# An antibody on the helical face of ClpS

The surface this antibody covers on ClpS, the ATP-dependent Clp protease adapter protein from Actinomycetota, centres on a helix bearing two tyrosines, a glutamine and a lysine. Loops flank it, and the alanine-rich end of another helix lies alongside.

Target sequence: MTTPVEQEWTQADAVGAELGAEDKPWQTLVWNDPVNLMGYVTYVFQKLFGYSKDQATKLMLDVHHKGRAIVSSGSKDKVEGDVAKLHAAGLWATMQRSS

Starting antibody Fv: VH: EVQLVESGGGLVQPGGSLRLSCAASGFTIRNYFMNWVRQAPGKGLEWVGEIIGIKPGGTTHYAESVKGRFTISRDDSKNSLYLQMNSLKTEDTAVYYCAREAYDFEDDWNDEGGFDPWGQGTTVTVSS VL: DIVMTQTPLSLSVTPGQPASISCKSSQSLGKDDSNTFFNWVLQKPGQSPQRLIYEVSKRSSGVPDRFSGSGSGTDFTLKISRVEAEDVGVYYCMQNWGLATFGQGTKLEIK

Here is the predicted structure of the unmutated complex.
């Protein structure tokens, strides 16, 4: 998985926009941390998210080369849980709205 | 040779405390997730907890049956894993094993999995 | 979390005959049927546990080829093509995708 294309537009400026604008997917980001070994990051992605080794390696290389990778997406509650699991594993993780 | 050796088991009364040790040789303990597993007399294997390994102090997870009473720690300079057991109950009577989660964080060509090796075990008996 | 259910719990086999042990997980053990985190563990009488099979079907070093593992999704099988006296012990399936959990064990005896 490469870094997903973020939406170029949000509905935040639309007056009277439907409440569904707040339901847009959230994203979990992992940031490059020079203390963490590449093999460790790869294994954490497999353990926490169930990626194959090839998929986890690609995401880890994105963290290493691009400084970050999006490792999961979903509801706010799901992504909050994912960030918490990544923090427990000692990784630098944040969350953002997909748009 | 890759090896794990547990020690520190013994007889203790309910409510007491005991500290188990697991000495690792032939590999660097911080490069692996490490686990404690126990086996009550005549029973199967029960996972107790883990410590994951890059940063000093590690991050730990526990089975619900021991959470709040047991603490796993690691001393990287001694290449050793510990299990501090407090508020012991008769249900904690078991042989305690340490086991290495077989994935080397420094090896990009890992072809390993599961728990390997296991230690020889140390017996904890909680009895009046 | 993830419950591992073995059948049978006890197995008595004539030497030279095949044996089969099943394990079912309460949920998938990874994305896209990777099953990287499914394993078999053997505990011989009076010994500590030892890794037998990892990643569903990969034999640990020193394990004879009469042992084979298979499975996908939530259903896994360990087969011994020809049981020998040294195979006696308790066989556990185990997952370590989540916090690790074990099956109940299957005691294999020679009849």
């Amino acid at each position: 998985m490469t870094t997903p294309v973020e939406q170029e537009w949000t509905q935040a400026d639309a007056v009277g926009a439907e409440l569904g604008a707040e339901d847009k997917p959230w994203q979990t980001l992992v940031w490059n941390d020079p203390v963490n070994l590449m093999g460790y990051v790869t294994y954490v992605f497999q353990k926490l998210f169930g990626y194959s080794k090839d998929q986890a390696t690609k995401l880890m290389l994105d963290v290493h080369h691009k400084g970050r990778a999006i490792v999961s997406s979903g509801s706010k509650d799901k992504v909050e849980g994912d960030v918490a699991k990544l923090h427990a594993a000692g990784l630098w993780a944040t969350m953002q709205r997909s748009s | 040779e890759v090896q794990l050796v547990e020690s520190g088991g013994g007889l203790v009364q309910p409510g007491g405390s005991l500290r188990l040790s697991c000495a690792a040789s032939g590999f660097t303990i911080r490069n692996y997730f490490m686990n404690w597993v126990r086996q009550a007399p005549g029973k199967g294997l029960e996972w107790v907890g883990e410590i994951i390994g890059i940063k000093p102090g590690g991050t730990t997870h526990y089975a619900e049956s021991v959470k709040g009473r047991f603490t796993i720690s690691r001393d990287d300079s001694k290449n050793s894993l510990y299990l501090q057991m407090n508020s012991l109950k008769t249900e904690d009577t078991a042989v305690y094993y340490c086991a290495r989660e077989a994935y080397d964080f420094e090896d990009d060509w890992n072809d390993e999995g599961g728990f390997d090796p296991w230690g020889q075990g140390t017996t904890v008996t909680v009895s009046s | 979390d993830i419950v591992m259910t073995q059948t049978p719990l006890s197995l008595s086999v004539t030497p030279g005959q095949p044996a089969s042990i099943s394990c079912k997980s309460s949920q998938s053990l990874g994305k896209d049927d990777s099953n990287t985190f499914f394993n078999w563990v053997l505990q011989k009488p009076g010994q500590s546990p030892q890794r037998l099979i990892y990643e569903v079907s990969k034999r640990s070093s020193g394990v004879p080829d009469r042992f084979s593992g298979s499975g996908s999704g939530t259903d896994f099988t360990l087969k011994i093509s020809r049981v020998e006296a040294e195979d006696v012990g308790v066989y556990y399936c185990m997952q370590n995708w989540g916090l690790a959990t074990f099956g109940q064990g299957t005691k294999l005896e020679i009849k």

All structures and outcomes here come from computational prediction, and none has been confirmed by experiment. H: and L: mark the antibody's heavy and light chains, and unprefixed residues belong to ClpS. Numbering is sequential along each chain. Each candidate is compared with the working design, the best one so far.

## The central helix and its flanks

Q: H:Phe33 in CDR-H1 rests against Tyr40, Tyr43 and Lys47, and H:Tyr103 in CDR-H3 against Tyr43. Would switching to H:F33Y + H:Y103M improve predicted binding?

A: No, it is a setback. The candidate cannot be placed reliably on ClpS. The added hydroxyl may crowd the helix, or methionine may be a poor substitute for the ring.

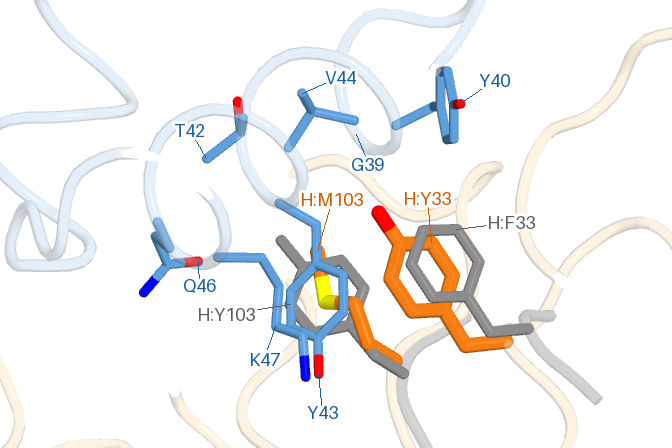
H:F33Y + H:Y103M near Tyr40, Tyr43 and Lys47, with old side chains in gray, new ones in orange and target residues in blue. Throughout, dashed lines are the polar contacts of just the one model drawn; the description keeps to bonds found in a majority of the models.

Q: H:Ile54 in CDR-H2 touches Asn36, Leu37 and Tyr40. L:Trp97 in CDR-L3 lies against Lys47 and Gly50 and hydrogen-bonds to the backbone of Gln46 and Lys47. How would affinity compare with H:I54T + L:W97Q?

A: Predicted affinity is higher, and both mutations carry forward. H:Thr54 hydrogen-bonds to the backbone of Val35 and Leu37, while L:Gln97 only grazes Lys47. Elsewhere, H:Tyr103 and L:Asn35 gain hydrogen bonds to Gln46. A small hydroxyl group plausibly suits the loop's exposed backbone, though neither mutation can be credited alone.

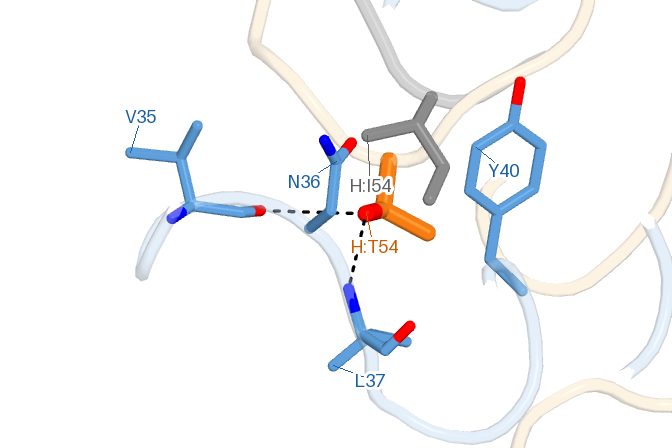
H:I54T beside Val35, Asn36, Leu37 and Tyr40.

Q: H:Gly113 in CDR-H3 has no consistent contact with ClpS. Is it correct to say that H:G113Y outperforms the working design?

A: Correct, it is predicted to bind better, and it is kept. The tyrosine lies against Tyr43 and Gln46 and hydrogen-bonds to the latter. It probably fills space that glycine leaves empty, offering a broad ring and a polar tip.

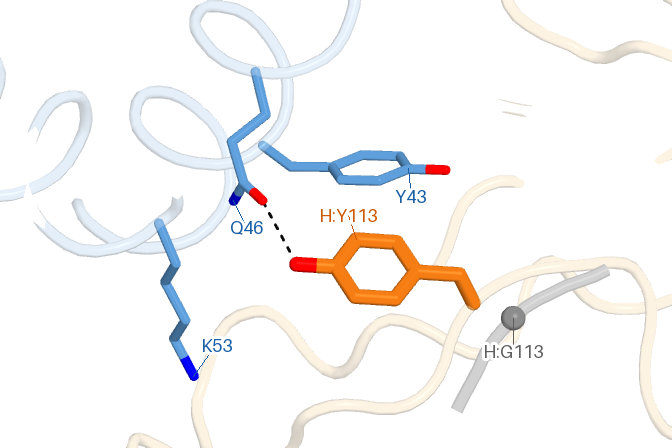
H:G113Y with Tyr43, Gln46 and Lys53.

## The light chain's first loop

Q: L:Ser34 in CDR-L1 touches Gly50 and hydrogen-bonds to its backbone. Would adopting L:S34R improve the design?

A: No, the prediction is a lateral change, and serine stays. Arginine finds no steady partner, which suggests that the serine's hydrogen bond contributes little.

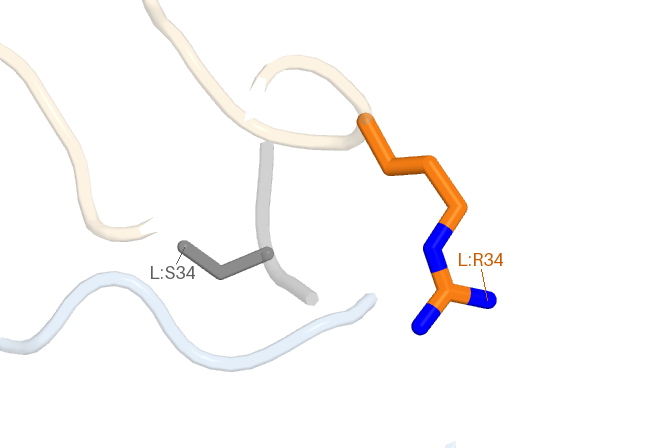
L:S34R, with the old binder laid onto the new pose and no target residue close enough to draw.

Q: Nearby, L:Phe37 sits against Tyr43, Gln46 and Lys47. Imagine a candidate differing only by L:F37L. How would its affinity compare?

A: Computed affinity is roughly unchanged, and phenylalanine stays. Leucine reaches only Lys47, but Tyr43 picks up contact with H:Glu101 and a hydrogen bond from L:Asn96. These neighbours may compensate for the missing ring.

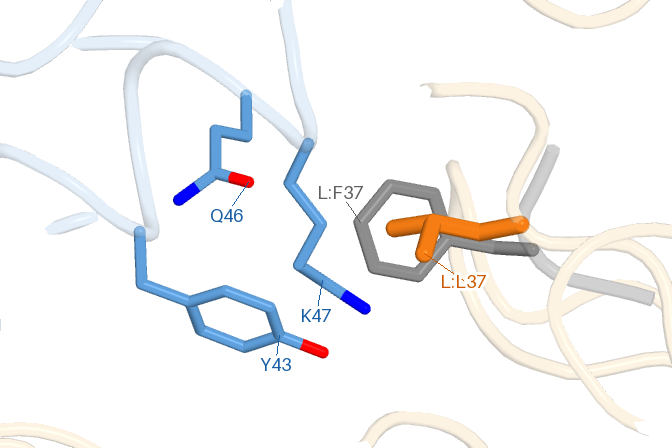
L:F37L facing Tyr43, Gln46 and Lys47.

## The rim of the site

Q: H:Lys55 in CDR-H2 leans on Val35. Is it fair to say that H:K55Y beats the working design?

A: Yes, it does better in the prediction and becomes the working design. Tyrosine settles against Gly90, while H:Asn31 gains contact with Leu37, H:Phe33 with Val44 and H:Ile52 with Ala88. H:Thr54 lets go of Leu37. Glycine leaves its backbone accessible to a ring, though the benefit may come from the wider readjustment.

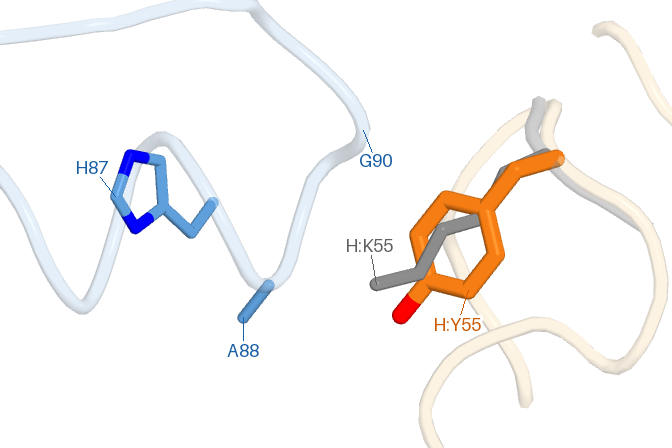
H:K55Y near His87, Ala88 and Gly90, with the old binder laid onto the new pose.

Q: H:Asp111 in CDR-H3 forms a salt bridge with Lys53. Would swapping in H:D111Q help?

A: No, it is a predicted setback, so aspartate remains. Glutamine makes no lasting contact, and the hydrogen bond between the H:Gly53 backbone and Tyr40 also disappears. Losing the negative charge opposite the lysine is the likely cost.

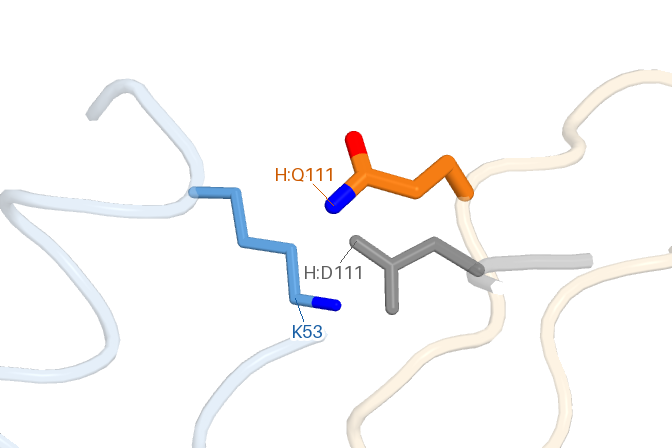
H:D111Q opposite Lys53.

Q: H:Tyr55 rests on Gly90, and L:Gly98 in CDR-L3 just brushes Lys47. What happens to affinity with H:Y55N + L:G98Q?

A: Modelled affinity is comparable, and neither mutation is kept. Asparagine hardly reaches Gly90, and glutamine only skims Lys47. Unless the two mutations offset each other, the earlier gain at H:55 may owe as much to removing lysine as to adding a ring.

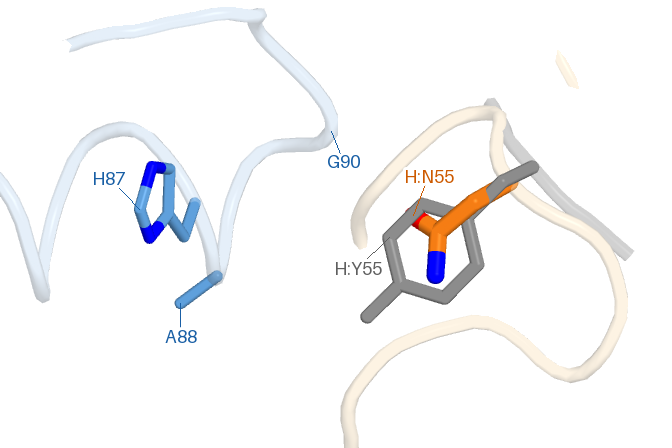
H:Y55N beside His87, Ala88 and Gly90.

Q: L:Ser34 now only grazes Gly50, Tyr51 and Ser52, as L:Gln97 does Lys47. Is it correct that L:S34I + L:Q97W outperforms the working design?

A: Correct, predicted binding improves, and both carry forward. Isoleucine meets Ser52, the returning tryptophan covers Lys47 and Gly50, and L:Lys31 regains contact with Gly50. Larger nonpolar side chains seem to cover this rim more fully, although their separate shares are unknown.

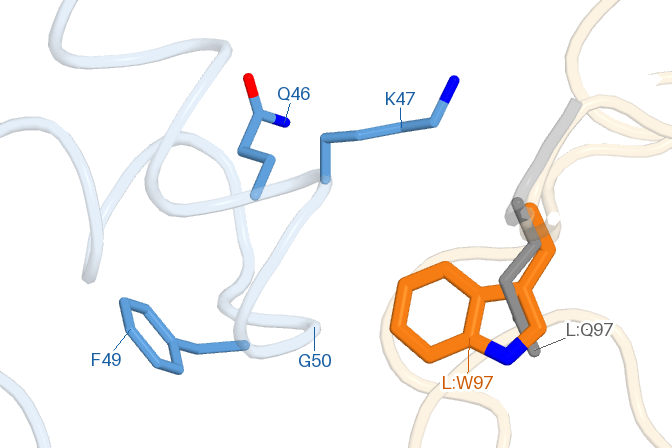
L:Q97W with Gln46, Lys47, Phe49 and Gly50.

## Around the target's tyrosines

Q: H:Phe33 nestles against Tyr40, Tyr43 and Val44, while L:Ile34 touches Ser52. Would moving to H:F33L + L:I34S be an improvement?

A: No, it is a large predicted setback, with no dependable binding pose, and it is dropped. Earlier working designs tolerate serine at L:34, so suspicion falls on H:33, where leucine may fail to fill the ring's space. That mutation is not tested alone, however.

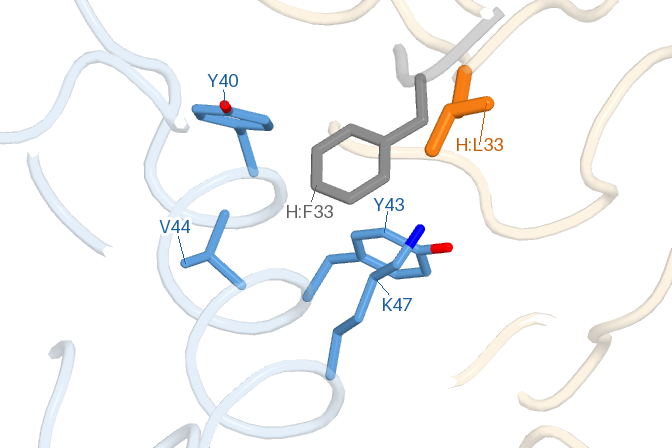
H:F33L among Tyr40, Tyr43, Val44 and Lys47.

Q: H:Thr54 now hydrogen-bonds to Asn36 and touches both Asn36 and Tyr40. Picture the same binder with only H:T54R. How would its affinity compare?

A: Predicted affinity is lower, so threonine stays. Arginine lies along Leu37 and Tyr40 without the Asn36 hydrogen bond, and the antibody shifts. H:Phe105 gains contact with Tyr40 and Tyr43, while H:Phe33 loses Val44. The long, charged side chain probably fits only by displacing its neighbours.

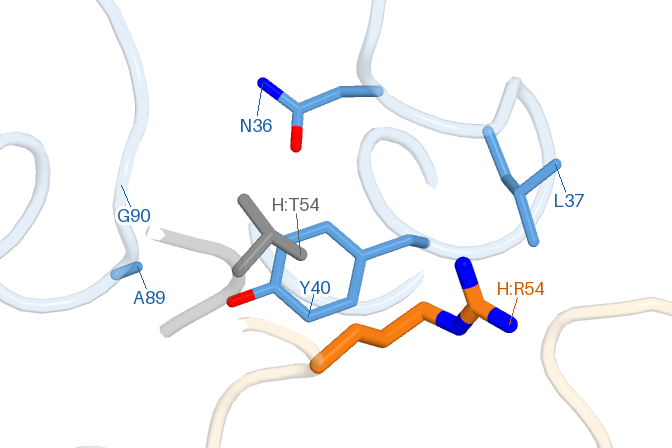
H:T54R near Asn36, Leu37 and Tyr40.

Q: L:Asn35 in CDR-L1 hydrogen-bonds to the Tyr51 backbone. L:Asn96 in CDR-L3 hydrogen-bonds to Tyr43 and, through its own backbone, to Lys47. Does L:N35W + L:N96E outperform the working design?

A: No, it is predicted to underperform badly, and both asparagines stay. No trustworthy pose emerges. Added bulk at one position or charge at the other could disrupt these closely fitted polar contacts.

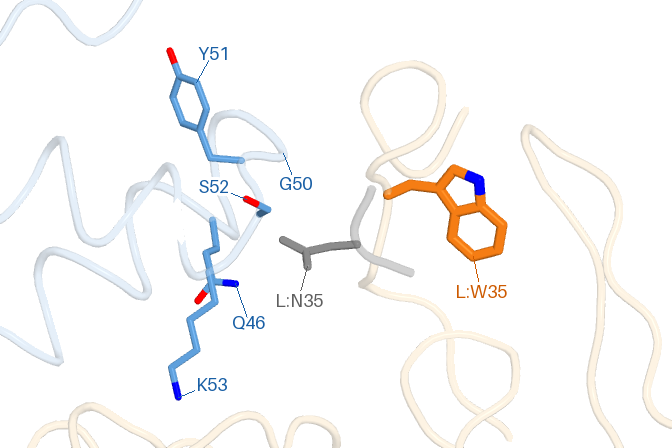
L:N35W beside Gln46, Gly50, Tyr51 and Ser52.

Q: H:Tyr55 covers Ala88 and Gly90, and H:Tyr103 lies over Gly39, Tyr40 and Tyr43. Would trading them through H:Y55W + H:Y103L improve binding?

A: No, the prediction is a major setback, and both tyrosines remain. The replacements touch the same target residues, so their contacts do not explain the drop. Elsewhere, H:Glu101 loses its packing against Tyr43 and L:Asn35 its bond to Tyr51, although L:Lys31 and L:Ile34 gain contacts.

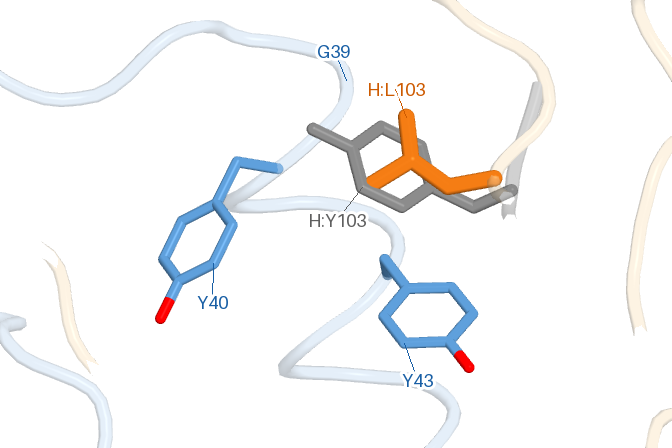
H:Y103L over Gly39, Tyr40 and Tyr43.

## The heavy-chain loops at the edges

Q: H:Gly53 in CDR-H2 lightly brushes Tyr40 and Ala88 through Gly90, and H:Asp104 in CDR-H3 scarcely reaches Lys53. How would affinity compare after H:G53P + H:D104G?

A: Expected affinity is far lower, and the candidate is set aside. Proline presses on Tyr40, the new glycine has no stable contact, and H:Thr54 loses Asn36. A regained salt bridge between H:Asp111 and Lys53 does not rescue it. Proline restricts a backbone and glycine loosens one, so either loop's shape may suffer.

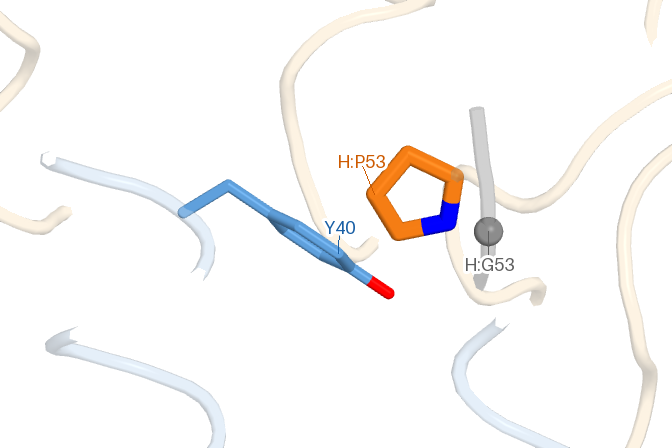
H:G53P next to Tyr40, with the old binder laid onto the new pose.

Q: H:Arg30 in CDR-H1 only skims Val35, and H:Gly53 has the same faint contacts as before. Is it correct to say that H:R30W + H:G53F outperforms the working design?

A: Incorrect, its predicted binding is much weaker, and it is not kept. Tryptophan finds no steady partner. The H:Phe53 backbone hydrogen-bonds to Tyr40, but the antibody moves, separating H:Asn31 from Leu37 and H:Thr54 from Asn36. There may be little room for a side chain at H:53, though neither replacement there is tested alone.

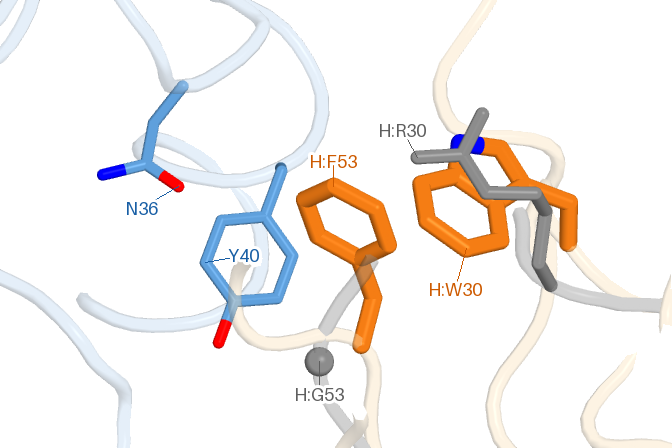
H:R30W + H:G53F with Asn36 and Tyr40, the old binder laid onto the new pose.

## What this ClpS surface wants

The best design in the series differs from the start by H:I54T + H:K55Y + H:G113Y + L:S34I. It is predicted to bind far better, with a confidently modelled interface.

Final sequence: VH: EVQLVESGGGLVQPGGSLRLSCAASGFTIRNYFMNWVRQAPGKGLEWVGEIIGTYPGGTTHYAESVKGRFTISRDDSKNSLYLQMNSLKTEDTAVYYCAREAYDFEDDWNDEYGFDPWGQGTTVTVSS VL: DIVMTQTPLSLSVTPGQPASISCKSSQSLGKDDINTFFNWVLQKPGQSPQRLIYEVSKRSSGVPDRFSGSGSGTDFTLKISRVEAEDVGVYYCMQNWGLATFGQGTKLEIK

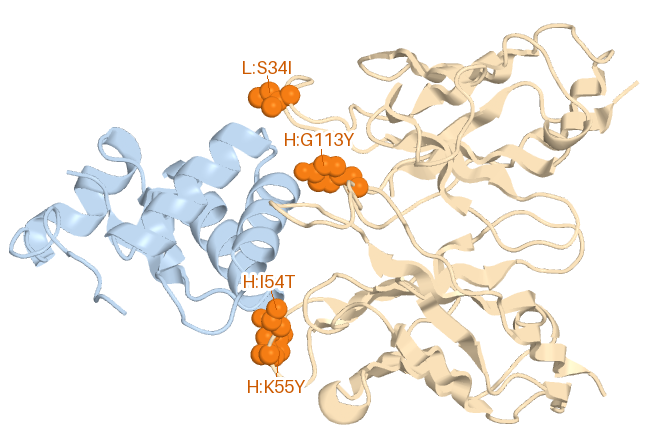
The whole final complex, with ClpS in pale blue, the binder in pale orange and side chains that differ from the start as orange spheres.

The predictions favor aromatic side chains around the central helix: phenylalanine at H:33 against Tyr40, Tyr43 and Val44, tyrosine at H:103 over Gly39 and both helix tyrosines, and tyrosine at H:113 reaching Tyr43 and Gln46. Of these, only H:113 is tested on its own. Polar partners complete the centre, with H:Glu101 and L:Asn96 each engaging Tyr43 and Lys47.

At the edges, they favor a small polar threonine at H:54 by Asn36, tyrosine over lysine at H:55, and aspartate at H:111, even though its bridge to Lys53 comes and goes. Isoleucine at L:34 and tryptophan at L:97 are favored as a pair, while L:37 accepts leucine about as well as phenylalanine.

The predictions argue against arginine at H:54 and against exchanging the charge at H:111 for glutamine. On the less direct evidence of paired mutations, they also discourage replacing H:Phe33, putting a nonaromatic residue at H:103, giving up glycine at H:53, or bringing bulk and charge to L:Asn35 and L:Asn96.